The target is a bacterial HTH merR-type domain-containing protein.

Target sequence: MLIGELAKTTGLSKDTIRFYEKMGLIDADERQAGTRTYKEFSPLMVERLMMITQGKSLGFTLNEIKYLIQAWGNDIMPTDEKIRVIDSKLEEISEKIQQLEQIKIYLTAKRNGIIGKADIVSG

Starting nanobody, numbered sequentially: QLQLVESGGGLVQAGGSMRLSCAASRNIIFSARGWHRQAPGKQRELVAKIFVRSILYADSVKGRFTISRDNTKNTVYLQMNSLKVEDTAVYYCAARDFMPFMDYWGQGTQVTVSS

Predicted starting complex, target first:
């Protein structure tokens, strides 16, 4: 399939698909039509692009996703490394939760200050 | 353990409509969800898949079938319109988890389209 059909099917921009190809996350075959060359993607690349999008949704970087597809996806990653990868991401997420909790405290205090002022004025 | 339970199958006349549902036993909003079908004597084939903003349909069902989801109910739907006898199959819902890159399958629901 050509890049336009792949973009339409996956909902990704052509630029994103070209970037993923440059990173080695997806593959294309070069084909020739007369004197011109074009890139043709296997239908399997739809599944690969969905896997990349899944990994990004979980907070993995593209380099992490590339590694996970290659090692975990081919069942060559030892169990202790699988645990380490998950534990590292969980620690990242815990840090973000703590940061978001501090933001929530800050905004709650600002909201409560406004309500307190409104009560004084009306009262 | 993730469980997927299909409902909504049965007998329908050609040209009719039917909606299938697939409930997941836990929240799987980060998983790709989809429907596959298997007609007698044939291999299982993809019908539709949905993930985030991406939707994929088999060419044989484009324009007739619509996949959708309700994340608050952990449920995906397959709306099947303009049904044909060749749509007769056992329909399986599926989910694909990123880790461990594994497919999970429901037990299937029979759809029979009579002429």
């Amino acid at each position: 399939m050509l890049i336009g059909e792949l973009a339409k099917t996956t909902g990704l921009s052509k630029d994103t698909i070209r970037f993923y190809e440059k990173m080695g996350l997806i593959d294309a075959d070069e084909r020739q039509a007369g004197t011109r060359t074009y890139k043709e993607f296997s239908p399997l690349m739809v599944e690969r692009l969905m896997m990349i999008t899944q990994g990004k949704s979980l907070g993995f970087t593209l380099n992490e996703i590339k590694y996970l597809i290659q090692a975990w996806g081919n069942d060559i990653m030892p169990t202790d490394e699988k645990i380490r990868v998950i534990d590292s991401k969980l620690e990242e997420i815990s840090e973000k939760i703590q940061q978001l909790e501090q933001i929530k405290i800050y905004l709650t205090a600002k909201r409560n200050g406004i309500i307190g002022k409104a009560d004084i004025v009306s009262g | 353990q993730l469980q997927l339970v299909e409902s909504g199958g049965g007998l329908v006349q050609a040209g009719g409509s039917m909606r299938l549902s697939c409930a997941a036993s836990r929240n799987i909003i980060f998983s790709a969800r989809g429907w596959h079908r298997q007609a007698p004597g044939k291999q299982r084939e993809l019908v539709a898949k949905i993930f985030v903003r991406s939707i994929l349909y088999a060419d044989s069902v484009k324009g007739r079938f619509t996949i959708s989801r309700d994340n608050t109910k952990n449920t995906v739907y397959l709306q099947m319109n303009s049904l044909k006898v060749e749509d007769t199959a056992v329909y399986y819902c599926a989910a694909r988890d990123f880790m461990p890159f594994m497919d999970y399958w429901g037990q299937g629901t029979q759809v029979t389209v009579s002429s």

All structures and binding outcomes here are computed predictions, not measurements.

## Trial 1: positions 51 and 54

Phe51Lys + Ser54Gln, both in CDR2, is predicted to be deleterious, so the starting design remains the running best. Originally, Phe51 rests against target Thr53 and Gln54, while Ser54 hydrogen-bonds to the backbone of target Thr10. The variant cannot be placed reliably. Trading an aromatic ring for a charge may cost packing, but the swaps cannot be judged separately.

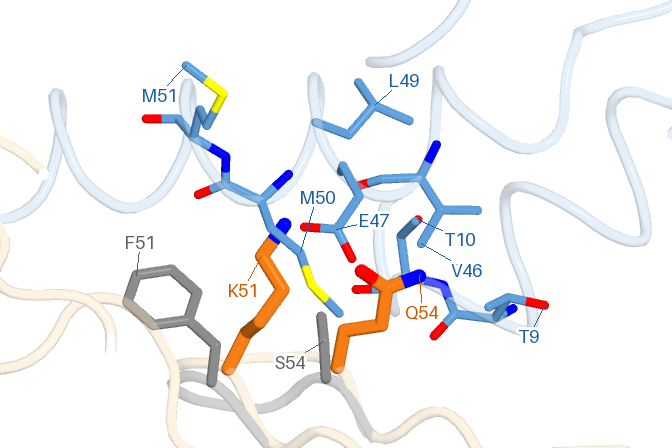
Phe51Lys + Ser54Gln overlaid on the earlier pose, with old side chains gray, new ones orange and target residues, including Thr10 and Met50, blue. Here and below, any dashes link polar atoms that lie close in one sampled model; a bond that most other predictions lack is treated as absent in the text.

## Trial 2: position 56

Leu56Val is predicted to be neutral and is not kept. Leu56 in CDR2 touches target Thr9. Valine is shorter but still hydrophobic, though the variant's pose is too uncertain to say whether that contact survives.

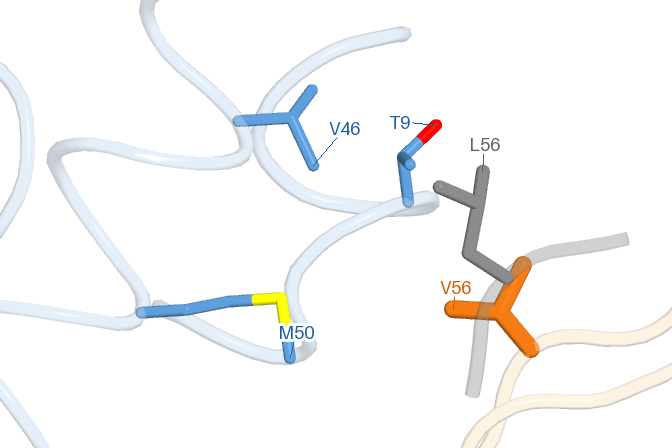
Leu56Val beside target Thr9, Val46 and Met50.

## Trial 3: position 54

With Ser54Ile, the modelled interface improves greatly, giving a new running best. Isoleucine gives up serine's hydrogen bond but packs against both Thr10 and Met50 of the target. Elsewhere, binder Leu56 reaches target Val46 and binder Phe98 reaches target Ile65, while binder Arg96 loses its salt bridge to target Glu47. The added nonpolar contact appears to outweigh the polar losses.

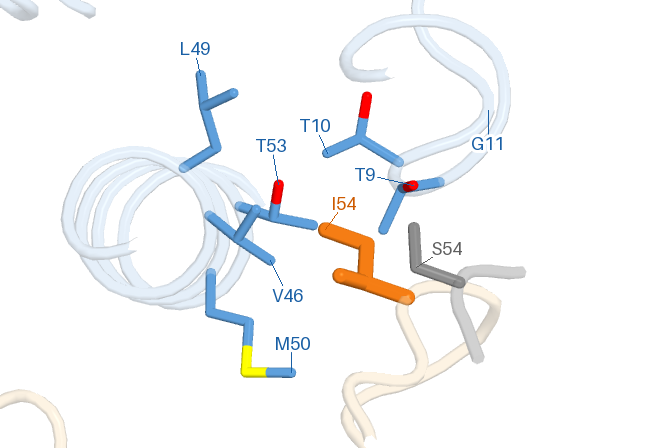
Ser54Ile among target residues including Thr10, Val46 and Met50.

## Trial 4: position 54

Ile54Pro underperforms the running best by a wide margin in silico. Proline keeps no stable contact where isoleucine met target Thr10 and Met50. Binder Ile55 picks up that methionine, but binder Leu56 leaves target Val46. Proline's constrained backbone may reshape the loop.

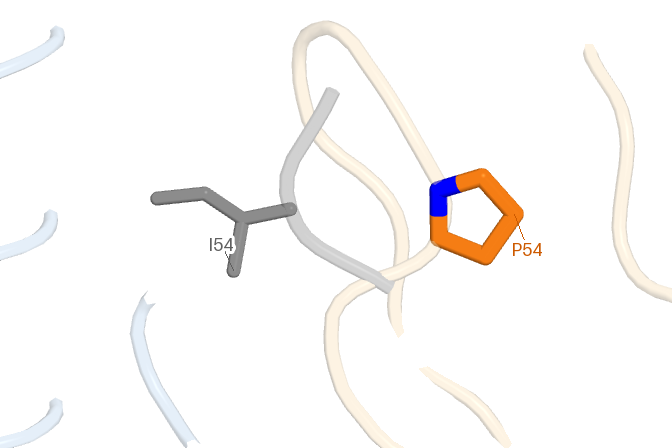
Ile54Pro, with the earlier binder overlaid on the new pose.

## Trial 5: position 101

Phe101Tyr, in CDR3, is predicted to be harmful. Phenylalanine nestles among target Met51, Leu68, Ile69, Trp72 and Gly73, of which tyrosine keeps only Met51. Binder Phe98 also loses target Ile65. The added hydroxyl probably suits this greasy patch poorly. Binder Ala32 gains target Met50 and the Arg96 salt bridge returns, without making up the loss.

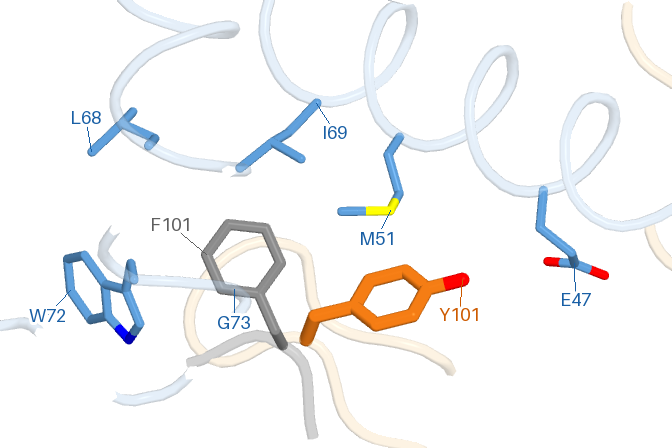
Phe101Tyr with target residues including Met51, Leu68, Ile69 and Trp72.

## Trial 6: position 97

The modelled interface deteriorates with Asp97Gly. Either residue only grazes target Gln54, but after the swap binder Phe101 loses target Leu68 and Ile69. The effect is probably indirect: flexible glycine may loosen the CDR3 shape that positions the ring.

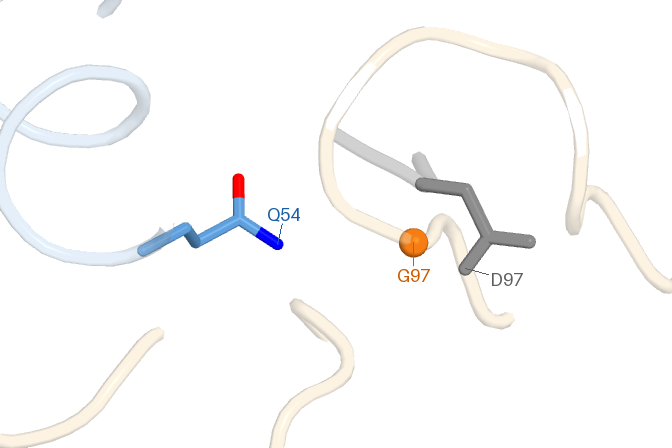
Asp97Gly near target Gln54.

## Trial 7: position 54

Ile54Trp is predicted to be strongly deleterious, so isoleucine stays. Tryptophan retains target Thr10 and Met50 and extends to Leu12, Leu49 and Thr53, while binder Leu56 loses target Val46. Touching more of the target need not mean fitting it better, and the bulky ring may displace the neighbouring part of CDR2.

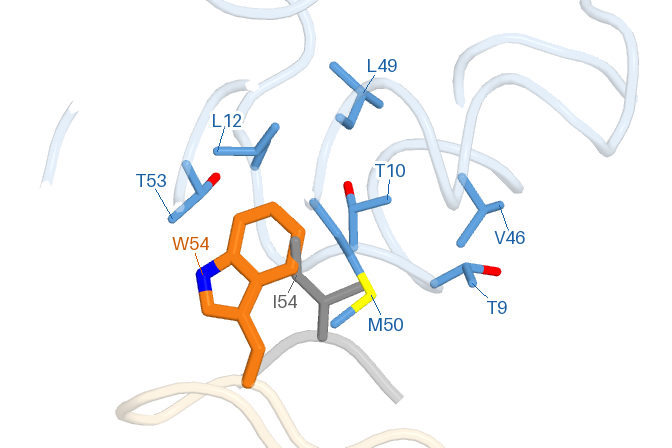
Ile54Trp amid target residues including Thr10, Leu12, Leu49 and Met50.

## Trial 8: positions 32 and 98

In silico, Ala32Ile + Phe98Ile underperforms severely. In CDR1, Ala32 only brushes target Met50 and Gln54, whereas Ile32 packs against both and target Met51. In CDR3, Phe98 spans target Met51, Gln54, Gly55, Leu58, Phe60, Ile65 and Leu68, of which Ile98 keeps only Gln54. Vacating this largely hydrophobic pocket is the likely cost, although neither swap is tested alone.

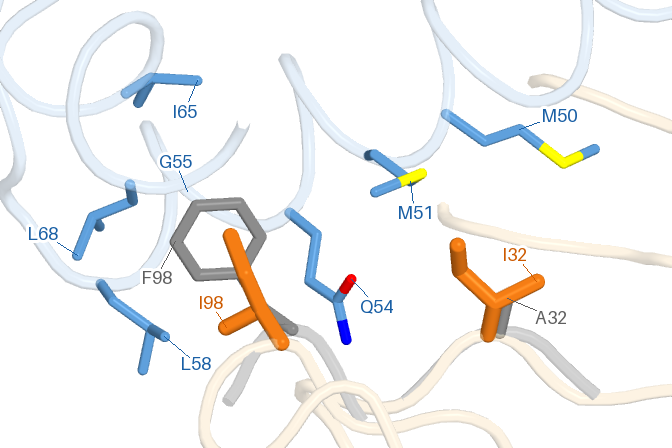
Ala32Ile + Phe98Ile with target residues including Met50, Gln54, Leu58 and Ile65.

## Trial 9: position 99

Met99Val is predicted to be beneficial and joins the running best. Methionine contacts target Phe60 and Trp72, and valine only the latter. Meanwhile, binder Ala32 gains target Met50 and binder Leu56 gains target Glu47. A more compact side chain in CDR3 may let the other loops settle closer.

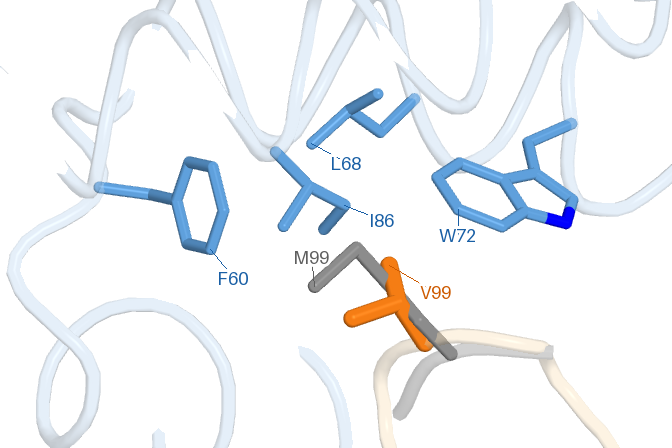
Met99Val beside target Phe60, Leu68, Trp72 and Ile86.

## Trial 10: position 51

With Phe51Leu, the modelled interface deteriorates sharply. Both side chains touch target Met50, Thr53 and Gln54, so their partners alone do not explain it. Binder Phe30 loses target Ser57 and binder Ala32 loses target Met50. Binder Leu56 trades target Glu47 for Thr9 and Met50, and the Arg96 salt bridge returns. The flat ring may seat the surrounding loops in a way leucine cannot.

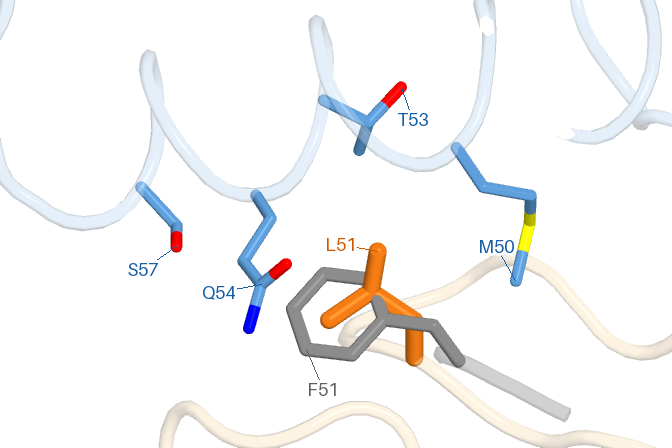
Phe51Leu facing target Met50, Thr53, Gln54 and Ser57.

## Trial 11: position 98

Phe98Tyr underperforms the running best in silico. Tyrosine loses target Gly55, Leu58, Phe60, Ile65 and Leu68, and the pose shifts. It instead hydrogen-bonds to target Glu47, lies against Met50, Met51 and Gln54, and takes over binder Arg96's backbone hydrogen bond to that glutamine. The hydroxyl seems to favor a polar partner over burial, and the new bonds apparently do not repay the lost packing.

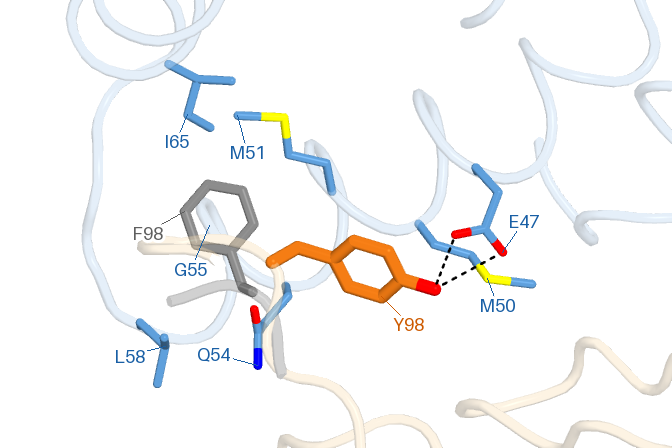
Phe98Tyr with target residues including Glu47, Gln54, Leu58 and Ile65.

## Trial 12: positions 51 and 56

Phe51Gln + Leu56Ser is predicted to be very harmful. In the running best, Phe51 covers target Met50, Thr53 and Gln54, and Leu56 meets target Val46 and Glu47. No dependable pose emerges for the variant. Making both positions polar plausibly strips CDR2 of hydrophobic packing, but each swap's share is unknown.

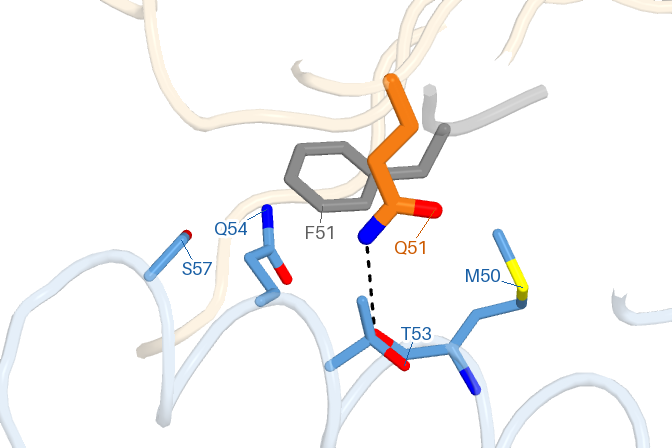
Phe51Gln near target Met50, Thr53, Gln54 and Ser57.

## Trial 13: positions 32 and 33

Ala32Ile + Arg33Met outperforms the running best in silico, and both swaps are carried forward. Ile32 keeps alanine's contact with target Met50 and adds target Gln54, while binder Phe51 loses Met50. Neither Arg33 nor Met33 contacts the target consistently. Fuller packing at position 32 is a plausible cause, but an indirect contribution from Met33 cannot be excluded. The result also points to Phe98Ile as the likelier problem in trial 8.

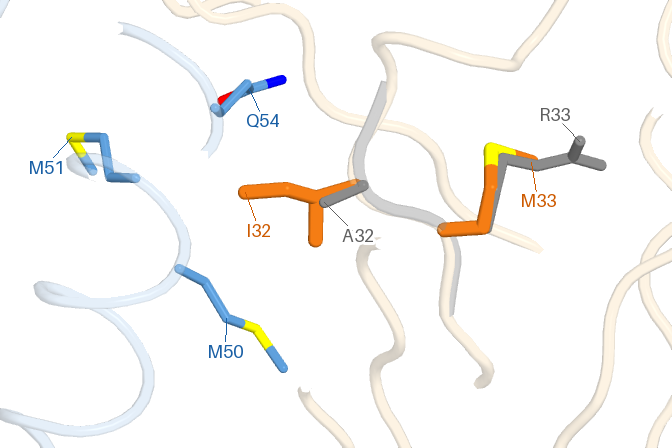
Ala32Ile + Arg33Met beside target Met50, Met51 and Gln54.

## Trial 14: position 53

Arg53Thr leaves the modelled interface about as good as before and is not adopted. Arginine skims target Thr9, and threonine skims target Thr9 and Thr10. This peripheral CDR2 position seems to need neither length nor charge.

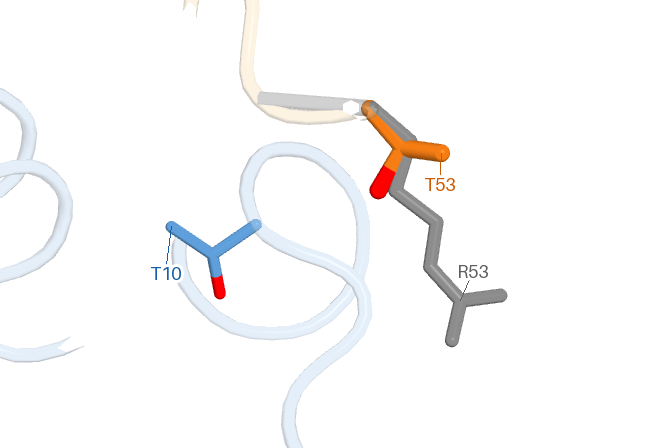
Arg53Thr near target Thr10.

## Trial 15: position 99

Val99Pro is predicted to be harmless but no better, so valine stays. Proline keeps the contact with target Trp72 and adds target Ile86, while binder Pro100 loses that tryptophan. The gain and loss may cancel.

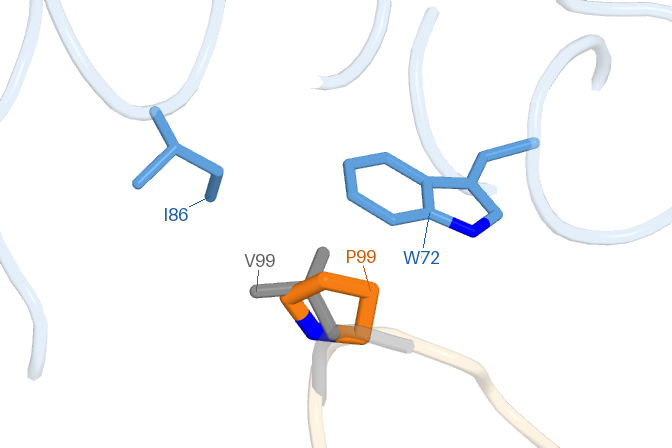
Val99Pro beside target Trp72 and Ile86.

## Trial 16: position 50

Ile50Val performs on a par with the running best in silico and is not kept. Both CDR2 side chains make only glancing contact with target Met50, so removing a carbon probably changes little.

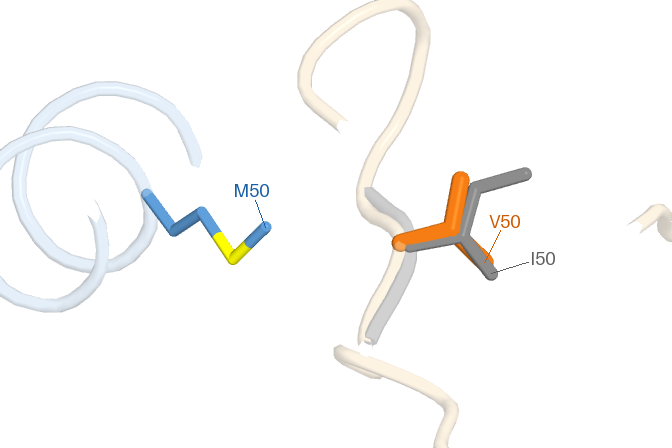
Ile50Val near target Met50.

## The overall best

The best design carries Ala32Ile + Arg33Met + Ser54Ile + Met99Val. It far outperforms the starting nanobody in silico, and its interface is predicted with confidence.

Final sequence: QLQLVESGGGLVQAGGSMRLSCAASRNIIFSIMGWHRQAPGKQRELVAKIFVRIILYADSVKGRFTISRDNTKNTVYLQMNSLKVEDTAVYYCAARDFVPFMDYWGQGTQVTVSS

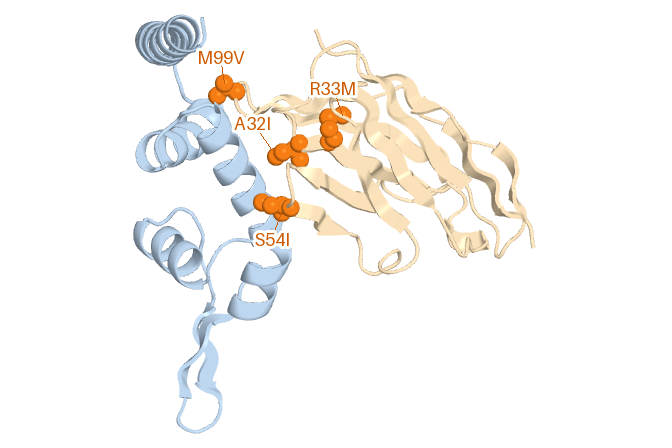
The final complex, with the target pale blue, the binder pale orange and side chains that differ from the start as orange spheres.

## What this target wants

The predictions favor well-fitted hydrophobic side chains against a mostly helical site. In CDR3, they favor phenylalanine at 98, by target Leu58, Phe60 and Ile65, and at 101, by target Leu68, Ile69 and Trp72, with compact valine or proline at 99. In CDR2, they favor phenylalanine at 51, against target Thr53 and Gln54, and medium-sized isoleucine at 54, against target Thr10 and Met50. Leucine or valine serves at 56. In CDR1, Ile32 is favored together with Met33.

Polar contacts complete the modelled interface: the backbones of binder Phe30 and Arg96 hydrogen-bond to target Gln54, and binder Lys49 forms a salt bridge with target Glu47. The Arg96 salt bridge appears dispensable, and binder positions 50 and 53 tolerate the swaps tried.

The predictions argue against tyrosine at binder positions 98 or 101, proline or tryptophan at 54, glycine at 97, and giving up the aromatic ring at 51 or, probably, at 98.